# Mutating a helical minibinder against TcaR

A leucine near the C-terminus of TcaR, a transcription regulator from Staphylococcus massiliensis, lay where the first and third helices of this 67-residue minibinder both met the target. Every structure and binding outcome here was computed, with nothing measured at the bench.

Target sequence: MSQEQIKNHIDFLGKFINDIHAFETKILQSIRADYQISAEQSHVISLLAYEKLLTLTEITEFQGVNKAAVSRRIKKLINLDMVKWTSDGPLEDKRYKYITLTEKGRSYVEHSKTVISDLAQTMLSDLSIEEVDHVRQVLEIVDDRLNEYVNNYAQHK

Starting binder: QKSPFEKAFDSLMRVKFKTRRILRLAGEEGREEAEKAIFSIVLKAVKETGANISLLYLILSFIFSSS

Here is the predicted structure of the unmutated complex.
């Protein structure tokens, strides 16, 4: 793949990213309203659904805004009973405070998964079960290779 | 028991969040190069498995969609 071909695909993706984001936002809008959360707050919840436990610093790295803005988002999510502080982390890091989902936060995630799964099924409706499994296979290979790439930035080897 | 769609979606979310982490670790200076590397990883995986090229566009669109 040439650099020019990669650049053309990235330019094309700009249009698709905007369209997918707008569509995702519309579908999830009513669920977010039921839980009284913003789109930015829902992204924190989705991140915690995947990572399970994160420090404030780690969430800040993912969000790409300053730490004070993230802290305000977390405070509001705590007030909504969507997330909570815990010191019970993996790897015996009890000196760190972690943020995790509450039961209500997990309920939002499960409801959102159902809606997103239905969307994904609709978008992939032309694909056989074998072709859907092909997508999973591609993603697992990508996931493995991204682990190697992340290790270059994580410094632990 | 998870359906094939749920399994694919779970894998997609794992890749999406790792991509976000890589882009943040790369910073503003390294972002374009990191995006190109991620694109190449996805493209190679699509080619190696024989998956339909339209799946490449679907996967990349979701991975790079912002919060």
């Amino acid at each position: 793949m040439s650099q020019e071909q990669i650049k053309n695909h990235i330019d094309f993706l700009g249009k698709f990213i905007n369209d997918i984001h707008a569509f995702e936002t519309k579908i999830l809008q009513s669920i977010r309203a039921d839980y009284q959360i913003s789109a930015e707050q829902s992204h924190v919840i989705s991140l915690l659904a995947y990572e399970k436990l994160l420090t404030l610093t780690e969430i800040t790295e993912f969000q790409g805004v300053n730490k004070a803005a993230v802290s305000r988002r977390i405070k509001k999510l705590i007030n909504l009973d969507m997330v909570k502080w815990t010191s019970d982390g993996p790897l015996e890091d009890k000196r760190y405070k972690y943020i995790t989902l509450t039961e209500k936060g997990r309920s939002y995630v499960e409801h959102s998964k159902t809606v997103i799964s239905d969307l994904a099924q609709t978008m992939l409706s032309d694909l056989s079960i074998e072709e859907v499994d092909h997508v999973r296979q591609v993603l697992e290979i990508v996931d493995d290779r991204l682990n190697e790439y992340v290790n270059n930035y994580a410094q632990h080897k | 028991q998870k359906s094939p769609f749920e399994k694919a979606f779970d894998s997609l979310m794992r890749v999406k969040f790792k991509t976000r982490r890589i882009l943040r670790l790369a910073g503003e200076e390294g972002r374009e190069e990191a995006e190109k590397a991620i694109f190449s990883i996805v493209l190679k995986a699509v080619k190696e498995t024989g998956a339909n090229i339209s799946l490449l566009y679907l996967i990349l669109s979701f991975i790079f969609s912002s919060s």

That leucine, target L139, belonged to a hydrophobic stripe with V135, V138, V142 and L146, bordered by the charged R136, E140, D143 and R145. All mutations were in the binder.

## R20L

Binder R20, on helix 1, only grazed target F62. The variant was predicted to bind as well as the starting design, which remained the running best. The leucine brushed target L47 and F62, probably too lightly for its hydrophobicity to matter.

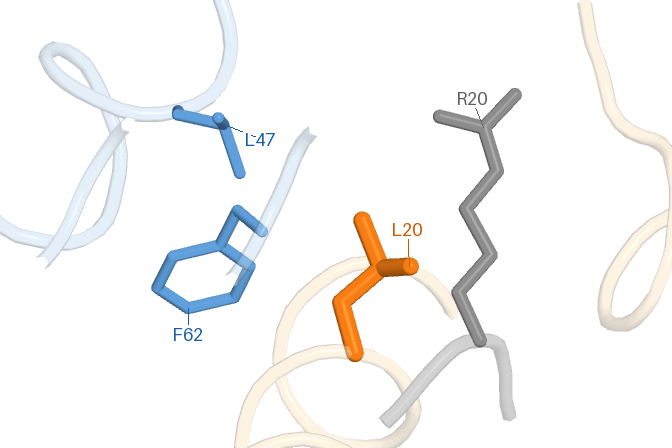
R20L beside target L47 and F62, with the old side chain gray, the new one orange and target residues blue. Dashes in these pictures mark polar contacts in a single prediction; the text follows the consensus of the predictions, so the two can differ.

## T49N, A51L and S61G

On helix 2, T49 touched target V138 and made a backbone hydrogen bond to H134. Loop residue A51 also met target H134, while S61 on helix 3 skimmed the target's N-terminal helix. The modelled interaction gained strength, and all three mutations were carried forward.

N49 kept the threonine's contacts and G61 stayed peripheral, but L51 now reached target V135 and V138 as well. Better coverage of the stripe is a plausible reason, though the leucine was never tested alone.

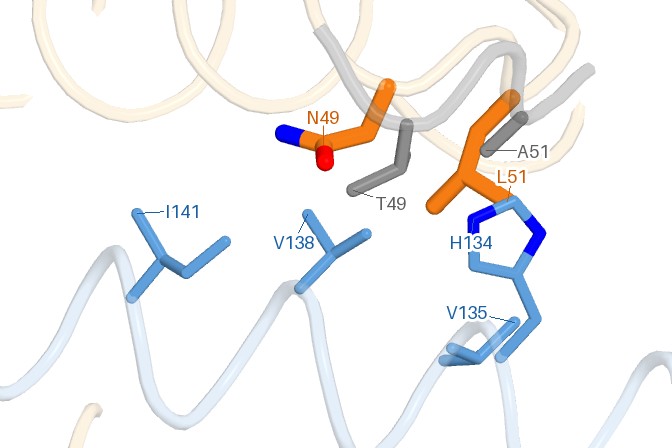
T49N and A51L with target H134, V135, V138 and I141.

## V15K, F39Q and L58H

V15 on helix 1 sat against target L139, V142 and D143. F39 on helix 2 covered target I6, H9, I10 and L13, and L58 on helix 3 met target M123 and L124. The prediction flagged a large affinity loss, and the variant was dropped.

The binder could not be placed reliably, leaving no new contacts to inspect. Burying polar groups in these largely hydrophobic patches was probably costly, but the blame cannot be divided.

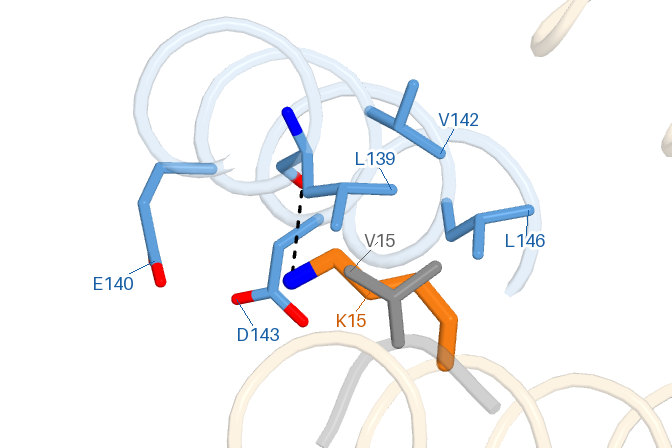
V15K with target L139, V142 and D143.

## A45E

A45 on helix 2 lay at the fringe of target V138, I141, V142 and R145. The binder with A45E matched the running best in the prediction and was not kept. The glutamate reached target I141 and V142 and formed a salt bridge with R145. Binder E48 lost its own bridge to that arginine, so one ion pair may simply have replaced another.

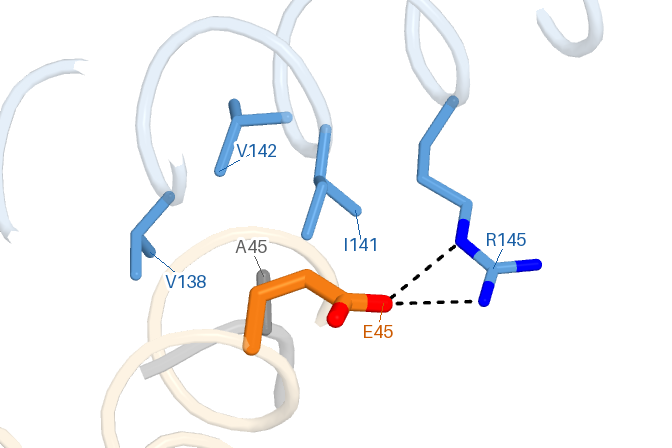
A45E with target I141, V142 and R145.

## F39Y and I41L

F39 rested on the target's N-terminal helix, and nearby I41 on target R145, L146 and Y149. The pair was expected to leave binding as it was, and the running best stood. Y39 kept the ring's contacts and added a hydrogen bond to target H9, while L41 exchanged target Y149 for V142. These conservative swaps apparently came out even.

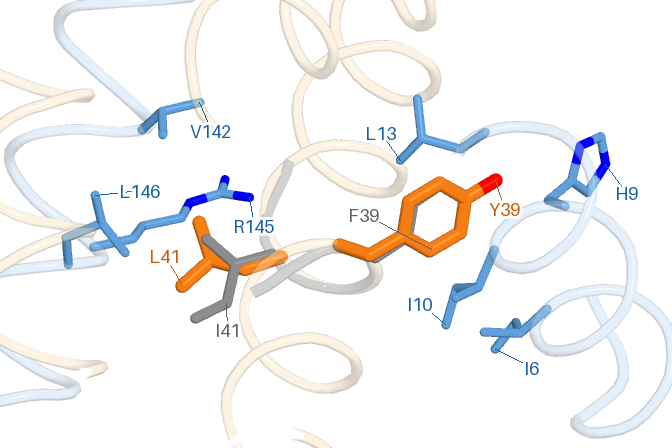
F39Y and I41L with target H9, I10, V142 and R145.

## F17M and L43F

In the running best, F17 on helix 1 had no consistent partner, and L43 on helix 2 touched target M1. The variant was predicted to bind about equally well and was set aside. M17 found target Y50 and F43 stayed on target M1, suggesting little useful new burial.

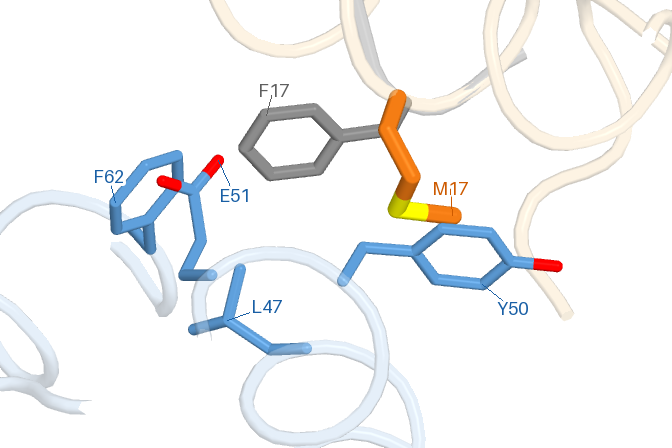
F17M with target L47, Y50, E51 and F62.

## N49F

N49 leaned on target V138 and held the backbone hydrogen bond to H134. The computed interaction kept its strength, so the asparagine stayed. Phenylalanine added contact with target I141 but gave up the hydrogen bond, perhaps an even trade.

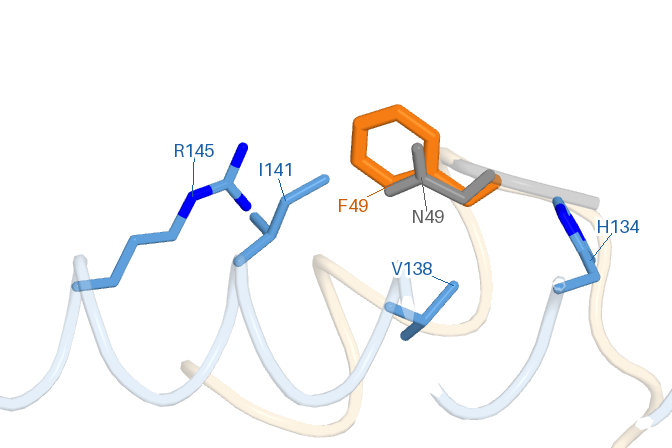
N49F with target H134, V138 and I141.

## M13Y, V15M and L51W

M13 on helix 1 lacked a steady contact. V15 nestled against target L139, V142 and D143, and L51 against target H134, V135 and V138. This binder was predicted to underperform the running best by a wide margin and was discarded.

Y13 hydrogen-bonded to target E24 and touched Y50, and M15 extended to target L146, but W51 had no stable contact. The larger residues may have fitted the stripe poorly, although none was tested separately.

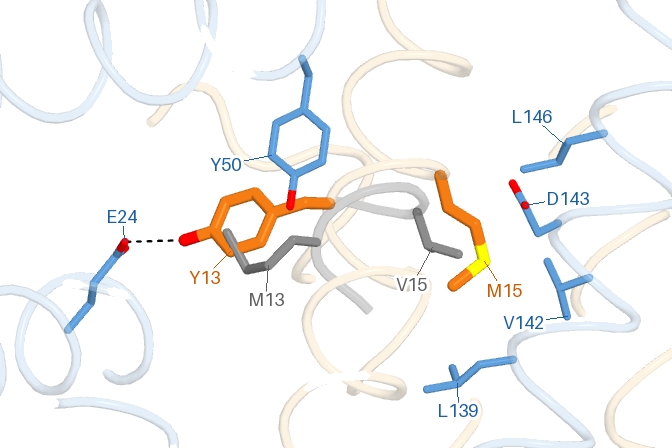
V15M and M13Y with target E24, Y50, L139 and L146.

## F5W, F39I and L60V

F5, early in helix 1, contacted target S117, A120, Q121 and V132. F39 lay across target I6, H9, I10 and L13, and L60 on helix 3 also met L13. The set was expected to leave binding unchanged and was not adopted.

W5 retained only target V132 and I39 only target I10, while V60 added target I17. These thinner contacts do not readily explain the tie.

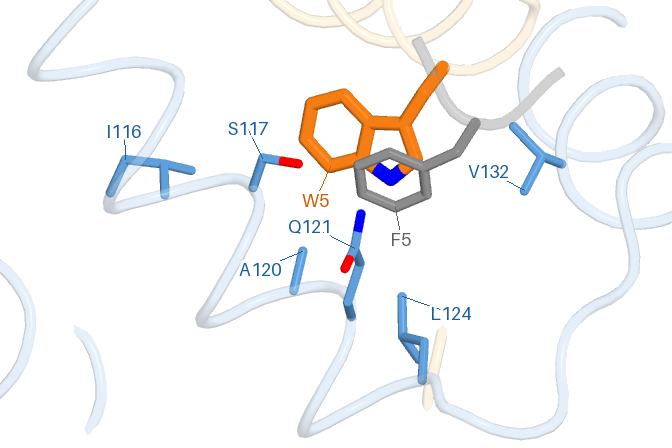
F5W with target S117, A120, Q121 and V132.

## F5W

Here F5, still against target S117, A120, Q121 and V132, was mutated alone. The variant was predicted to bind more tightly and became the running best.

The indole gave up target S117 but reached L124 and L127, likely filling a hydrophobic recess more completely. It had missed those leucines alongside F39I and L60V, so its fit seemed to depend on the rest of the binder.

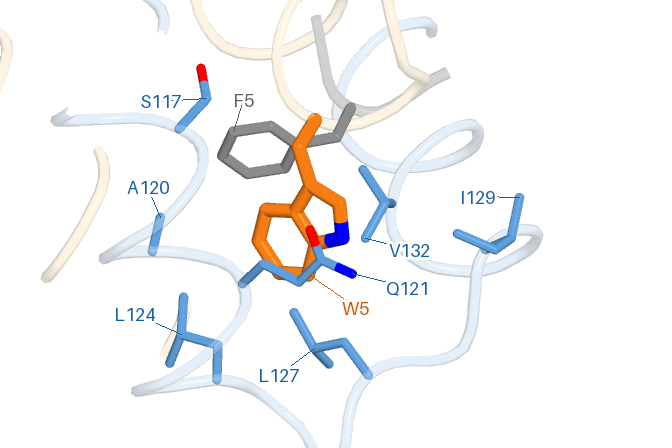
F5W with target A120, Q121, L124, L127 and V132.

## K18Q, L51Q and S65I

K18 on helix 1 formed a salt bridge with target D143, hydrogen-bonded to N147 and touched L146. L51 covered target H134, V135 and V138, and S65 in the tail hydrogen-bonded to target E24. The calculation flagged an affinity loss, and the running best stood.

Q18 kept the hydrogen bond but not the salt bridge. Q51 hydrogen-bonded to target H134 but left both valines, and I65 traded target E24 for I20 and H21. Any of those losses could have contributed.

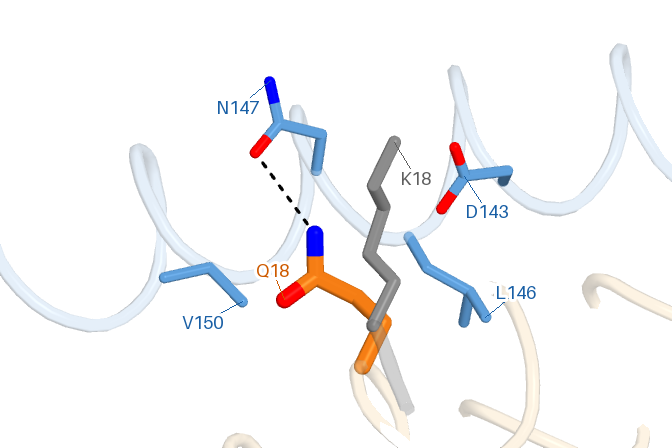
K18Q with target D143, L146 and N147.

## L25M and A37D

L25, late in helix 1, skimmed target V150 and Y153, and A37 on helix 2 touched target Y149. The modelled binder matched the running best and was not retained. M25 settled more firmly on the same partners, and D37 added a hydrogen bond to target Y149. Such contacts may be worth little at the edge of the site, where water competes.

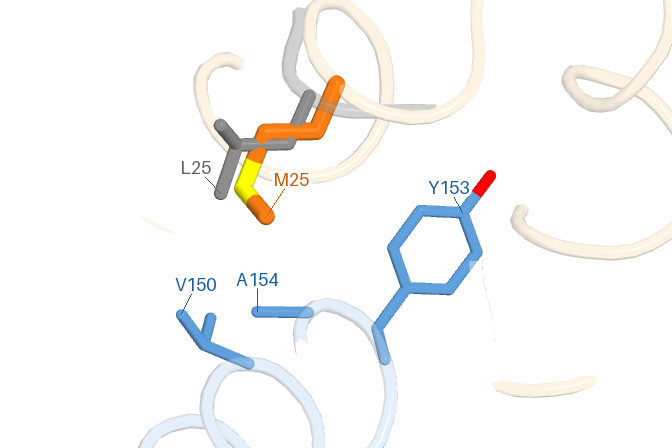
L25M with target V150, Y153 and A154.

## K7R, F39I and A45E

K7 on helix 1 grazed target R136, F39 now rested on target I6 and H9, and A45 sat loosely near target I141, V142 and R145. Together the mutations were expected to improve binding, and all were carried forward.

R7 remained marginal, and I39 only brushed target L13. E45 again engaged target I141 and V142 and took over the R145 salt bridge from binder E48. Since A45E alone had been neutral in an earlier background, the contacts leave this gain unexplained.

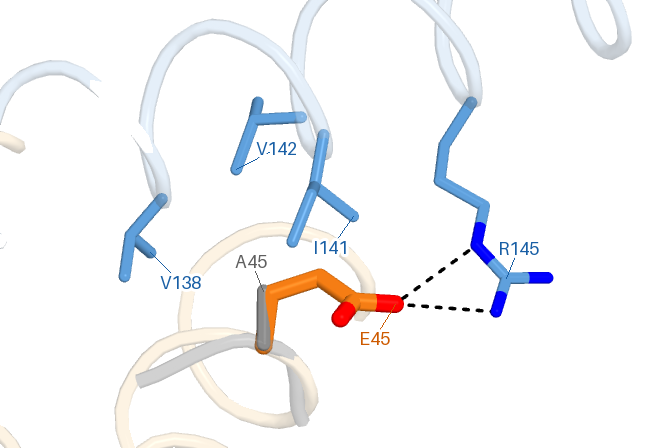
A45E with target V138, I141, V142 and R145.

## A8L

A8 on helix 1 lay against target R136. The variant was predicted to bind less tightly than the running best, so alanine stayed. Leucine touched target V132 and V135 as well as R136. One possible reading is that the helices already sat close here, and the extra bulk crowded them.

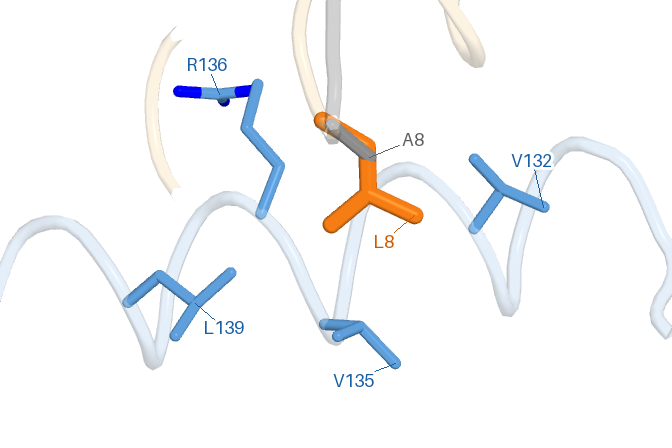
A8L with target V132, V135, R136 and L139.

## D10H, A26V and E45M

On helix 1, D10 paired with target K113, and A26 made a backbone hydrogen bond to target Y153. E45 bridged to target R145. The computed interaction held its strength, and the running best was unchanged.

H10 hydrogen-bonded to target K113, V26 touched target Y153 without the bond, and M45 kept target I141 and V142. New salt bridges, from binder K2 to target E110 and binder R14 to target D143, may have offset those lost.

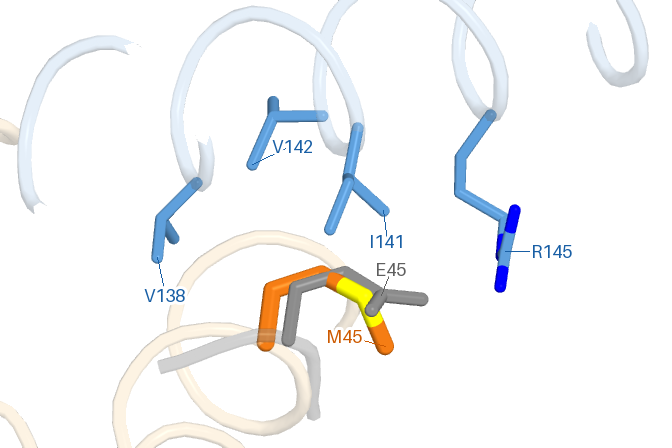
E45M with target I141, V142 and R145.

## E6R and D10K

E6 on helix 1 lightly contacted target T114 and S117, while D10 held its salt bridge to target K113. The prediction flagged weaker affinity, and neither mutation was kept. R6 only grazed target S117, and K10 had no steady partner. Putting positive charges near the target's lysine probably replaced attraction with repulsion.

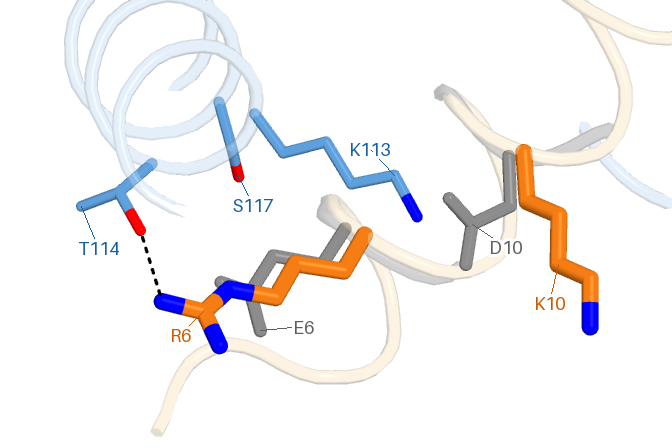
E6R and D10K with target K113, T114 and S117.

## F9Y and K16R

On helix 1, F9 leaned on target K113 and I116, and K16 scarcely reached target E24. This binder was predicted to outbind the running best, and both mutations were kept.

Y9 preserved the ring's contacts, and R16 formed a salt bridge with target E24. Binder D10 also gained a hydrogen bond to target Y50, and binder E6 met target K113. The new ion pair is a tempting explanation, but neither mutation was isolated.

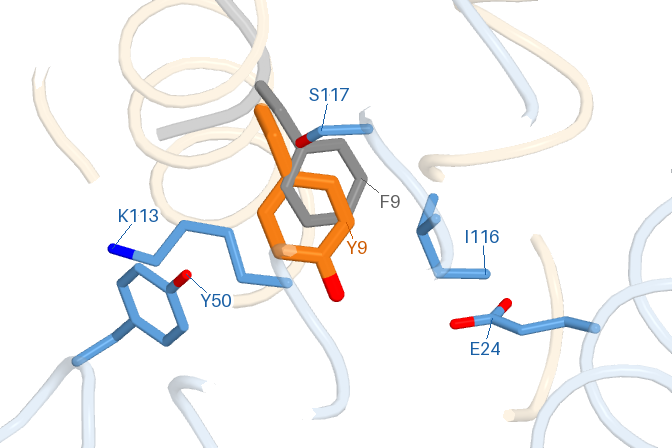
F9Y with target E24, Y50, K113 and I116.

## The resulting design and what TcaR wants

The overall best carried F5W, K7R, F9Y, K16R, F39I, A45E, T49N, A51L and S61G, and was predicted to bind far better than the start.

Final binder: QKSPWERAYDSLMRVRFKTRRILRLAGEEGREEAEKAIISIVLKEVKENGLNISLLYLILGFIFSSS

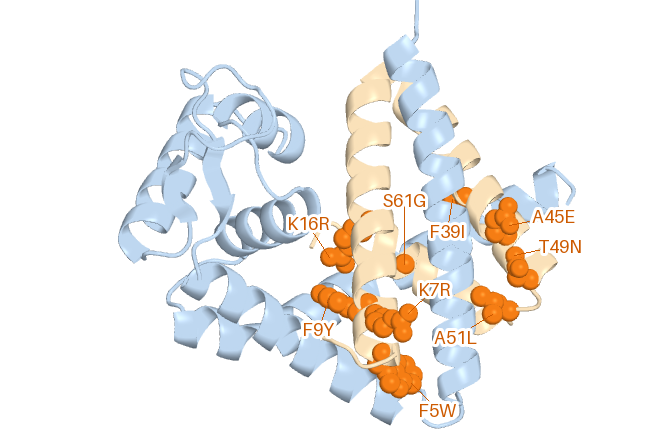
The final complex, with the target pale blue, the binder pale orange and the mutated side chains as orange spheres.

The predictions favored hydrophobic side chains sized to their sites. The clearest case was tryptophan at binder position 5, reaching target L124 and L127. Along the target's C-terminal helix, they favored a small alanine at binder position 8 and, on evidence from combined mutations, valine at 15 and leucine at 51. Binder L12, L58 and I59 completed the hydrophobic contacts with target L124 and L139.

Around that core, the favored design had complementary charges: binder D10 with target K113, R16 with target E24, K18 with target D143 and E45 with target R145. The pairs at positions 10 and 45 appeared replaceable, and binder positions 17, 20, 25, 37, 43 and 49 tolerated the substitutions tried.

The predictions argued against leucine at binder position 8, sets that put polar or bulkier residues at 15 and 51, and added positive charge near target K113. Extra contacts alone did not reliably mean tighter predicted binding.